Engineer: The target is a DUF192 domain-containing protein from Gammaproteobacteria, possibly just one domain of it, and the design is an 89-residue minibinder.

Target sequence: MGRLGRGWLLMLALFAVTPLQAQAIQAMLGGHSFQLELVADPDSRRQGLMGRTDLAAGEGMLFDFPEGTRPVIWMRNMQISLDLLFVDENARLVQIFAKVPPCAAPPCALYQADQALRFVIEVPPGTAEKLGLEVGDRLDLADHQLSPPPPY

Starting binder: MIDSFEELKDYIVDVIYNPDDNTIYARLYVDKDDDEIYSELVKRIATYIQYKADENNIDILYIYIEFYVNDGGKETVRYYELVGSAPKQ

Predicted structure:
Amino acid sequence: MGRLGRGWLLMLALFAVTPLQAQAIQAMLGGHSFQLELVADPDSRRQGLMGRTDLAAGEGMLFDFPEGTRPVIWMRNMQISLDLLFVDENARLVQIFAKVPPCAAPPCALYQADQALRFVIEVPPGTAEKLGLEVGDRLDLADHQLSPPPPY
Amino acid sequence: MIDSFEELKDYIVDVIYNPDDNTIYARLYVDKDDDEIYSELVKRIATYIQYKADENNIDILYIYIEFYVNDGGKETVRYYELVGSAPKQ
């Protein structure tokens, strides 16, 4: 176990230091695979997709809200358009706002939940139309809806 | 910092601005449990906050709105969370 053997083990230890990230949900929307970034705490929800200049096909964001919350989405400081999918605690799609544009200056439009709900999904504009998503659809969120909602 | 909304005065319990994370916490009182009232008040208070923030060069990241509701003695709380934009890090 010379210096070479220890050097090689240190290289393996460096690979093992990579933090475990449980920040994404593999979803199926309209039969297509999506990698959704999970945002479940106030700091992550504040950041959202701001400053992004693109969002690739098959990518999105999943906002997870505390129990009893009525989300309101605005596109302030956004640089891309989005589809907004409002989803209840049973992973059922309850509202769709399609091709919502960026907001450059106040007053920004407000996309309000009409009920308390658990999730908002942000995906590329036109996704709901291309995939035939409709209000009433149950989404495959890899059973994430069975986990407890985030704390306040 | 935000201490008055002239058009909303009768509803406001308090409004607190946290400069550490550019968050507004607004608490309102209503005497009817009515979703149309909540939706309209959310629009009005968020609009006012947006104009006041722009006037003061503040990039509001987050607005919590809490309605205390007392409809004929029946007390309820409604929570709204406005999310979207953030300043540069």

What is the site like?

Analyst: It centres on an exposed strand edge, target Arg70 to Trp74, which pairs with the binder's fourth strand through backbone hydrogen bonds. The binder's second helix lies against the target's Pro106 to Gln112 stretch, while target Arg45, Arg46, Arg70 and Arg76 supply positive charge. All structures and binding outcomes here are computed, not measured. Each variant is compared with the template, the best design so far.

Engineer: Should I expect Gln50 to Glu with Tyr62 to Trp to leave binding intact, or change it?

Analyst: Change it for the better, by prediction, so this becomes the template. On the binder's second helix, Glu50 keeps glutamine's contacts with target Trp74, Pro107 and Cys108, adding Pro106 and a salt bridge to Arg76. On the third strand, Trp62 still rests against target Arg46 and also reaches Pro42. Either the complementary charge or the broader ring could be responsible.

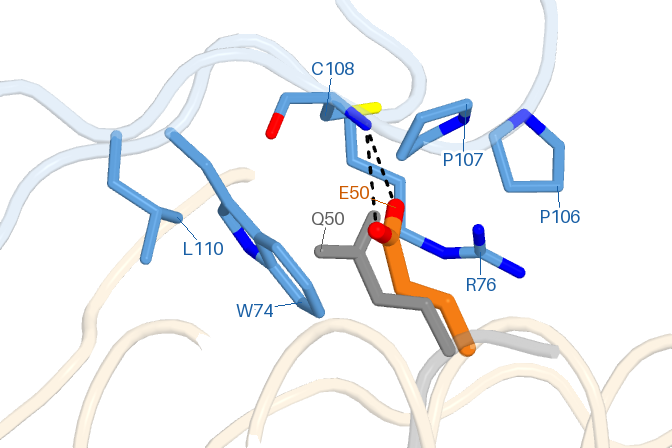
Gln50 to Glu, with the old side chain gray, the new one orange, and target residues including Trp74, Arg76 and Cys108 blue. Here and below, any dashes link polar atoms that lie close in one sampled model; the text goes by what most predictions agree on, which may be fewer bonds.

Engineer: Predict the direction in which Ile60 to Asp, Ile63 to Leu and Gly84 to Tyr shift affinity.

Analyst: Downward; predicted affinity drops, and the template stays. Both binder isoleucines, in a loop and the third strand, graze target Trp74, and neither replacement holds a steady contact. In the loop after the fourth strand, Tyr84 lies against target Met50, Trp74 and Arg76, where glycine only skimmed the surface. The lost isoleucines may matter, or that loop may accommodate bulk poorly.

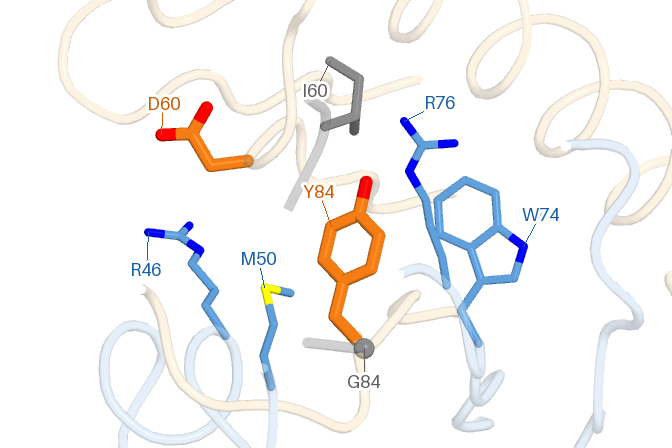
Gly84 to Tyr and Ile60 to Asp, with target Arg46, Met50, Trp74 and Arg76.

Engineer: Consider Tyr79 to Leu, Leu82 to Phe and Lys88 to Ala. Do they raise, lower or preserve binding?

Analyst: They preserve predicted binding and are not carried forward. On the pairing strand, Leu79 keeps the backbone bond to target Arg70 but loses tyrosine's contacts with Thr69 and Tyr152. Phe82 adds target Leu110 to leucine's Val72 and Trp74, while position 88, in the tail, hardly engages either way. Gains and losses may cancel.

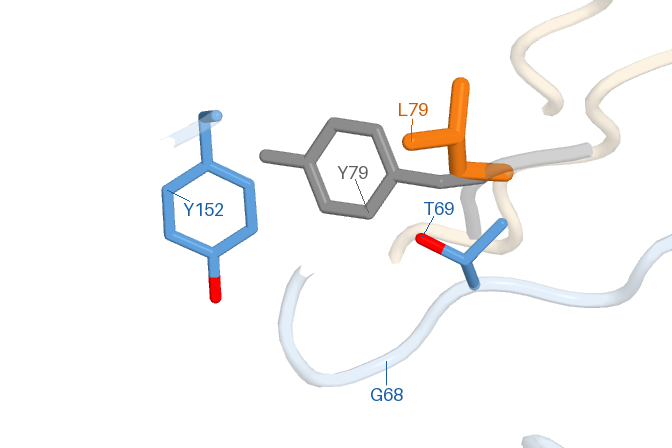
Tyr79 to Leu, with target Gly68, Thr69 and Tyr152.

Engineer: Do Tyr79 to Arg, Tyr80 to Phe and Ala86 to Gly leave binding unchanged?

Analyst: No, modelled binding goes up, and all three enter the template. Arg79 retains target Tyr152 and the backbone bond to Arg70, but loses Thr69. Phe80 stays against target Arg70 and loses Val72. In the tail, the faint contacts of position 86 shift toward target Arg76 and Met78. These contacts don't explain the gain.

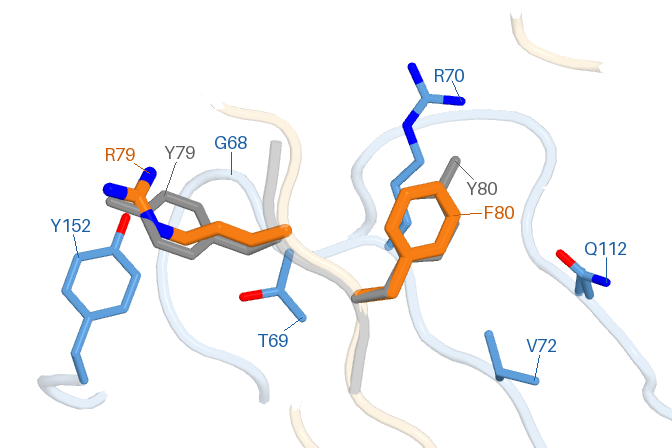
Tyr79 to Arg and Tyr80 to Phe, with target Thr69, Arg70, Val72 and Tyr152.

Engineer: If I left Leu61 to Asp with Arg79 to Asp off the panel, would I miss a better binder?

Analyst: No, predicted binding declines sharply, so the template stands. Loop residue 61 brushes target Arg46 before and after, now Met50 too. Asp79 keeps its backbone bond but loses target Tyr152, and binder Val83 loses target Phe65. Aspartate is a poor strand former, which might unsettle the pairing, though either substitution could be at fault.

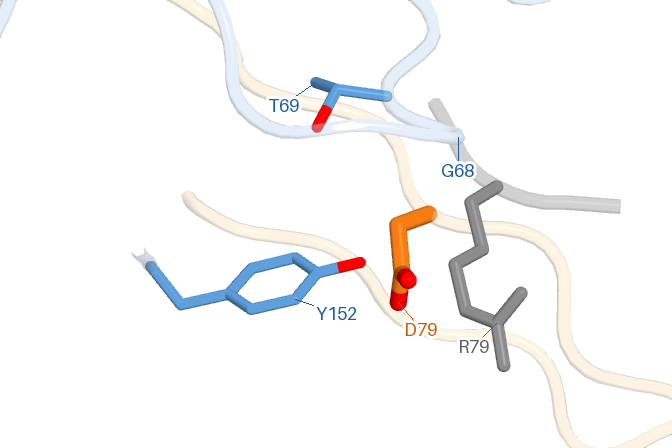
Arg79 to Asp, with target Gly68, Thr69 and Tyr152.

Engineer: Classify the Ser39 to Glu variant as affinity-enhancing, affinity-reducing or neutral.

Analyst: Neutral in the predictions, so serine stays. This helix position keeps its backbone hydrogen bond with target Gln112 and loses serine's additional one, while binder Val42 gains contact with that glutamine. The extra bond appears dispensable.

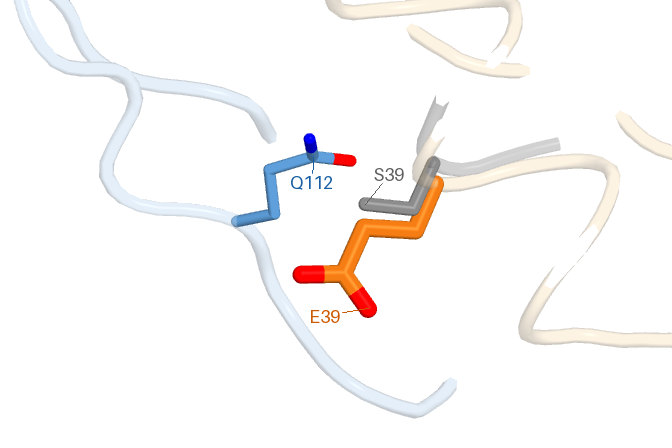
Ser39 to Glu, with target Gln112.

Engineer: Should I expect Ser39 to Thr, Asp59 to Tyr and Arg79 to Phe to leave binding intact, or change it?

Analyst: The predicted change is for the worse, and none is kept. Thr39 retains only the backbone bond with target Gln112. Loop residue 59 stays at the fringe, near target Asn77 and now Met50. Phe79 keeps the strand pairing but loses target Tyr152. Both losses also occur in neutral variants, so the contacts alone don't account for the decline.

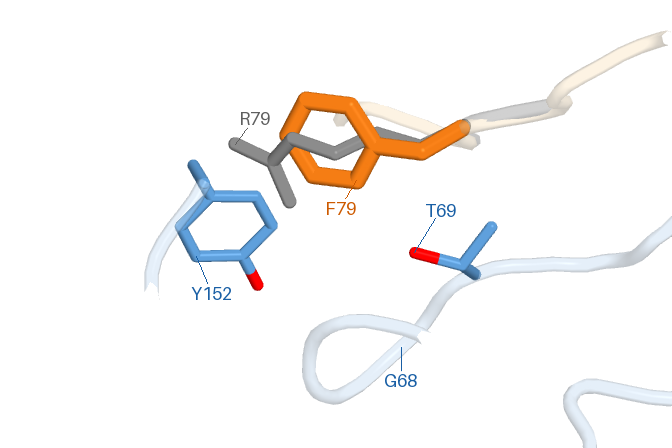
Arg79 to Phe, with target Gly68, Thr69 and Tyr152.

Engineer: Which way do Lys43 to Ser and Phe80 to Leu shift affinity?

Analyst: Downward, as computed, leaving the template as it is. On the helix, Lys43 lies against target Leu110, which the shorter serine scarcely reaches. Leu80 keeps target Arg70 and adds Val72, but binder Asp35 loses its salt bridge to target Arg70, and binder Ser39 its backbone bond with target Gln112. The helix may sit less snugly.

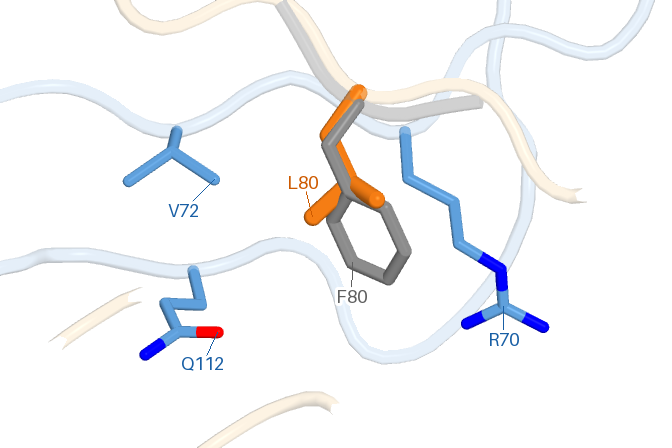
Phe80 to Leu, with target Arg70, Val72 and Gln112.

Engineer: Consider Glu50 to Trp, Glu81 to Tyr and Val83 to Asp. Is binding raised, lowered or preserved?

Analyst: Predicted binding is greatly lowered, and the template stays. The variant cannot be placed reliably on the target, so only the old contacts offer clues. Glu50 sits against target Trp74 and Pro106 to Cys108. On the pairing strand, Glu81 forms a salt bridge with target Arg45, and Val83 nestles against target Phe63 and Phe65. Removing that bridge, putting charge beside those rings or crowding the helix could each be costly.

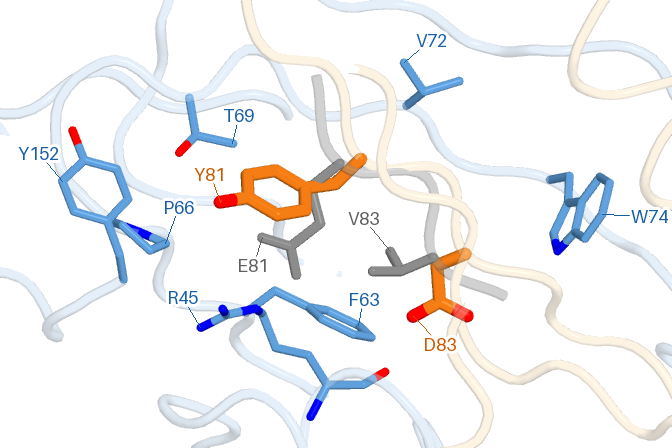
Glu81 to Tyr and Val83 to Asp, laid onto the template's pose, with target Arg45, Phe63, Val72 and Trp74.

Engineer: Does Asp21 to Thr leave binding unchanged?

Analyst: Yes, modelled binding is about the same, and aspartate stays. This binder loop residue trades a salt bridge with target Arg46 for simple packing, but also sheds a negative charge near target Asp43. Lost attraction and relieved repulsion may balance.

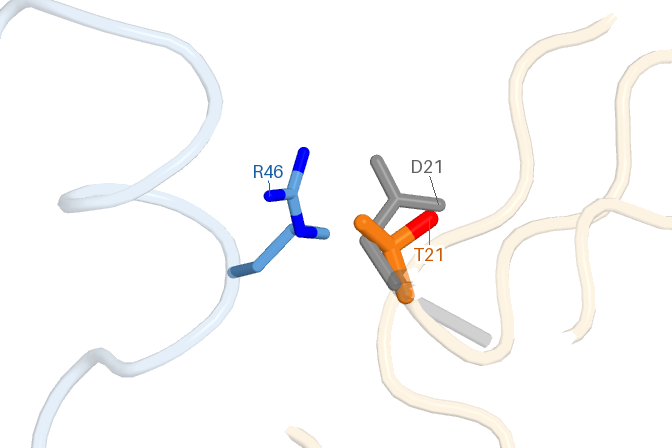
Asp21 to Thr, with target Arg46.

Engineer: Would skipping Ile60 to Tyr with Leu61 to Thr mean missing a better binder?

Analyst: No, binding is expected to fall steeply, so neither is adopted. The light contacts of these loop residues do become firmer: Tyr60 meets target Trp74 and Arg76, with a backbone bond to the latter, and Thr61 meets target Arg46. But binder Ala46, Asp54 and Glu81 lose their packing with target Leu110, Pro106 and Arg45, respectively. The local gain may disturb the wider fit.

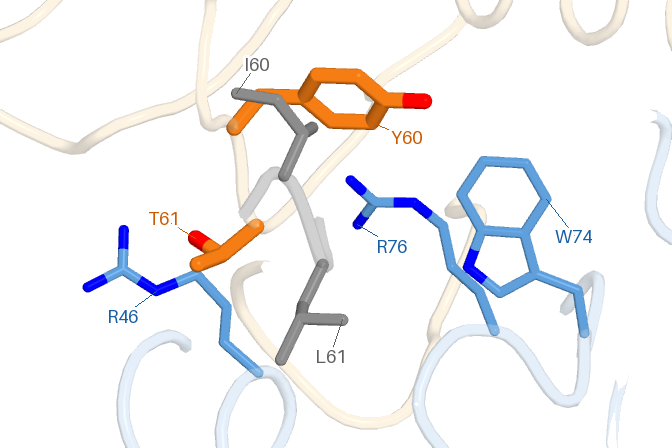
Ile60 to Tyr and Leu61 to Thr, with target Arg46, Trp74 and Arg76.

Engineer: Classify Ser39 to Tyr with Glu50 to Tyr: enhancing, reducing or neutral?

Analyst: Strongly affinity-reducing by prediction, and the template holds. Tyr39 touches target Gln112 without either of serine's hydrogen bonds. Tyr50 contacts target Trp74 and Arg76 but gives up Pro106, Pro107 and the hydrogen bond to the Cys108 backbone. The helix plausibly loses two anchors, whose separate costs are unknown.

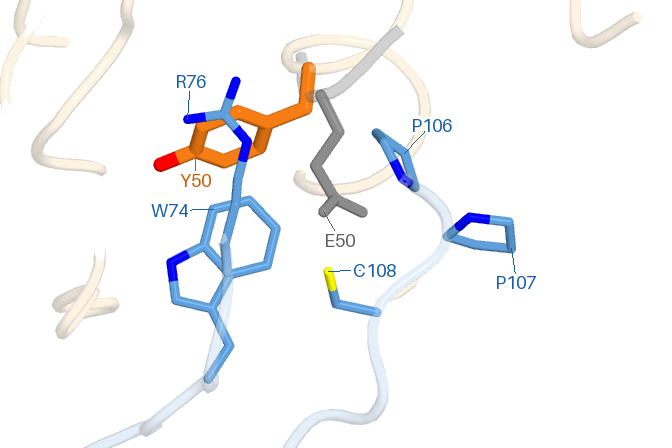
Glu50 to Tyr, with target Trp74, Arg76, Pro106, Pro107 and Cys108.

Engineer: Should I expect Ser85 to Gly to leave binding intact, or change it?

Analyst: Change it for the better, the predictions say, making this the template. Just past the binder's fourth strand, serine's hydrogen bond to target Glu122 gives way to a backbone-to-backbone bond with target Trp74. Binder Val42 and Val83 also gain contact with target Gln112 and Arg45, respectively. Glycine's conformational freedom probably lets the pairing run further.

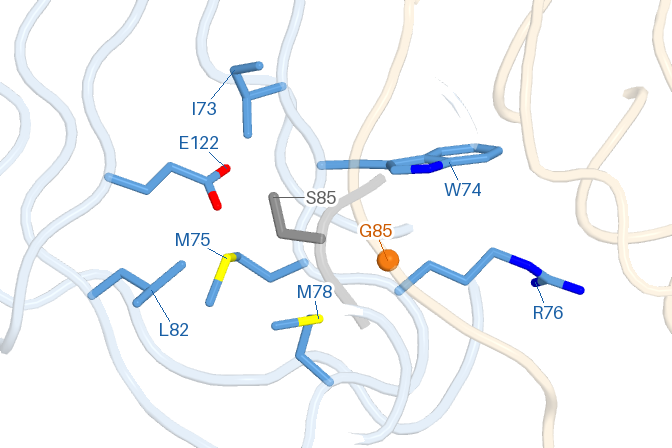
Ser85 to Gly, with target residues including Trp74, Arg76 and Glu122.

Engineer: Predict the direction for Ala46 to Val, Ile63 to Asp and Arg78 to Lys.

Analyst: Downward; predicted affinity drops a long way, and none is kept. On the helix, Val46 adds target Trp74 to alanine's Leu110 contact. On the third strand, Asp63 exchanges isoleucine's contact with target Trp74 for a salt bridge to target Arg46. On the fourth, Lys78 remains a positive charge near target Arg70. Replacing a hydrophobic strand residue with a charge is the most drastic change, and so the likeliest cause.

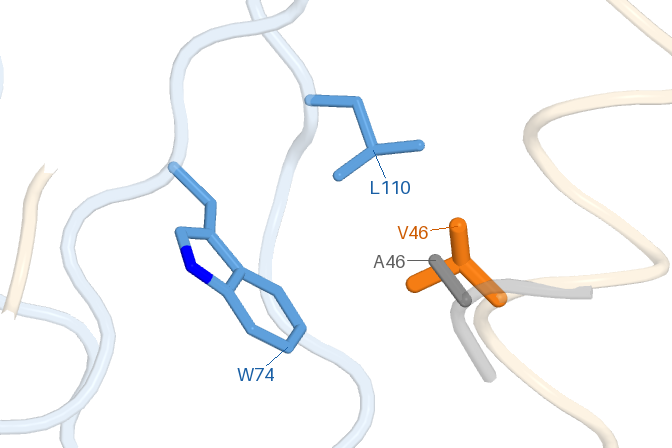
Ala46 to Val within the triple variant, with target Trp74 and Leu110.

Engineer: Consider Ala46 to Val alone. Does it raise, lower or preserve binding?

Analyst: It preserves computed binding, so alanine stays. Valine again reaches target Trp74 as well as Leu110, while binder Val42 and Lys43 lose target Val72 and Leu110, respectively. This suggests that the previous drop involves the other two substitutions, most plausibly Ile63 to Asp.

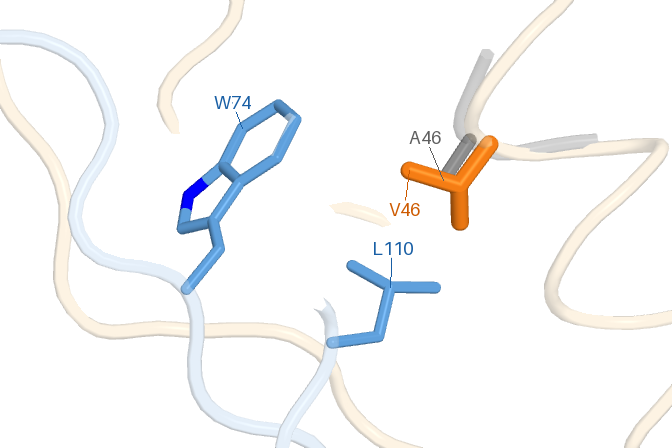
Ala46 to Val alone, with target Trp74 and Leu110.

Engineer: Which design is best overall?

Analyst: The one carrying Gln50 to Glu, Tyr62 to Trp, Tyr79 to Arg, Tyr80 to Phe, Ser85 to Gly and Ala86 to Gly. It is predicted to bind far better than the start, with a confidently modelled interface.

Final binder: MIDSFEELKDYIVDVIYNPDDNTIYARLYVDKDDDEIYSELVKRIATYIEYKADENNIDILWIYIEFYVNDGGKETVRRFELVGGGPKQ

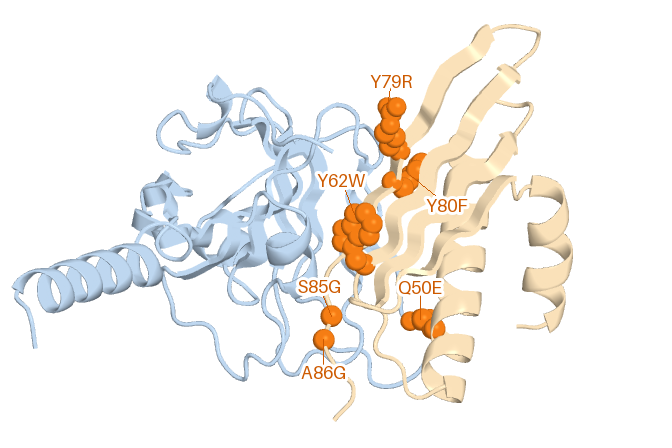
The whole final complex, with the target pale blue, the binder pale orange, and side chains that differ from the start as orange spheres.

Engineer: What does this target want from a binder?

Analyst: The predictions favor a strand paired with target Arg70, Val72 and Trp74. It carries an acid at binder position 81 for target Arg45, and hydrophobic residues at 82 and 83 for target Val72, Trp74, Phe63 and Phe65. Glycine at 85, the only gain isolated to one substitution, extends the backbone bonding, and Gly86 continues it to target Arg76. Binder Arg79, Phe80 and Gly86 are favored as a group.

On the helix, they favor Glu50, which arrives together with Trp62 and hydrogen-bonds to the target's Cys108 backbone. Binder position 39 tolerates serine or glutamate, and 46 alanine or valine. Aliphatic residues at binder 60, 61 and 63 look worth keeping near target Trp74 and Arg46.

Judging from combined substitutions, the predictions disfavor aromatic residues at binder 50, 60 and 84, and aspartate at 60, 61, 63, 79 or 83, despite the site's many arginines.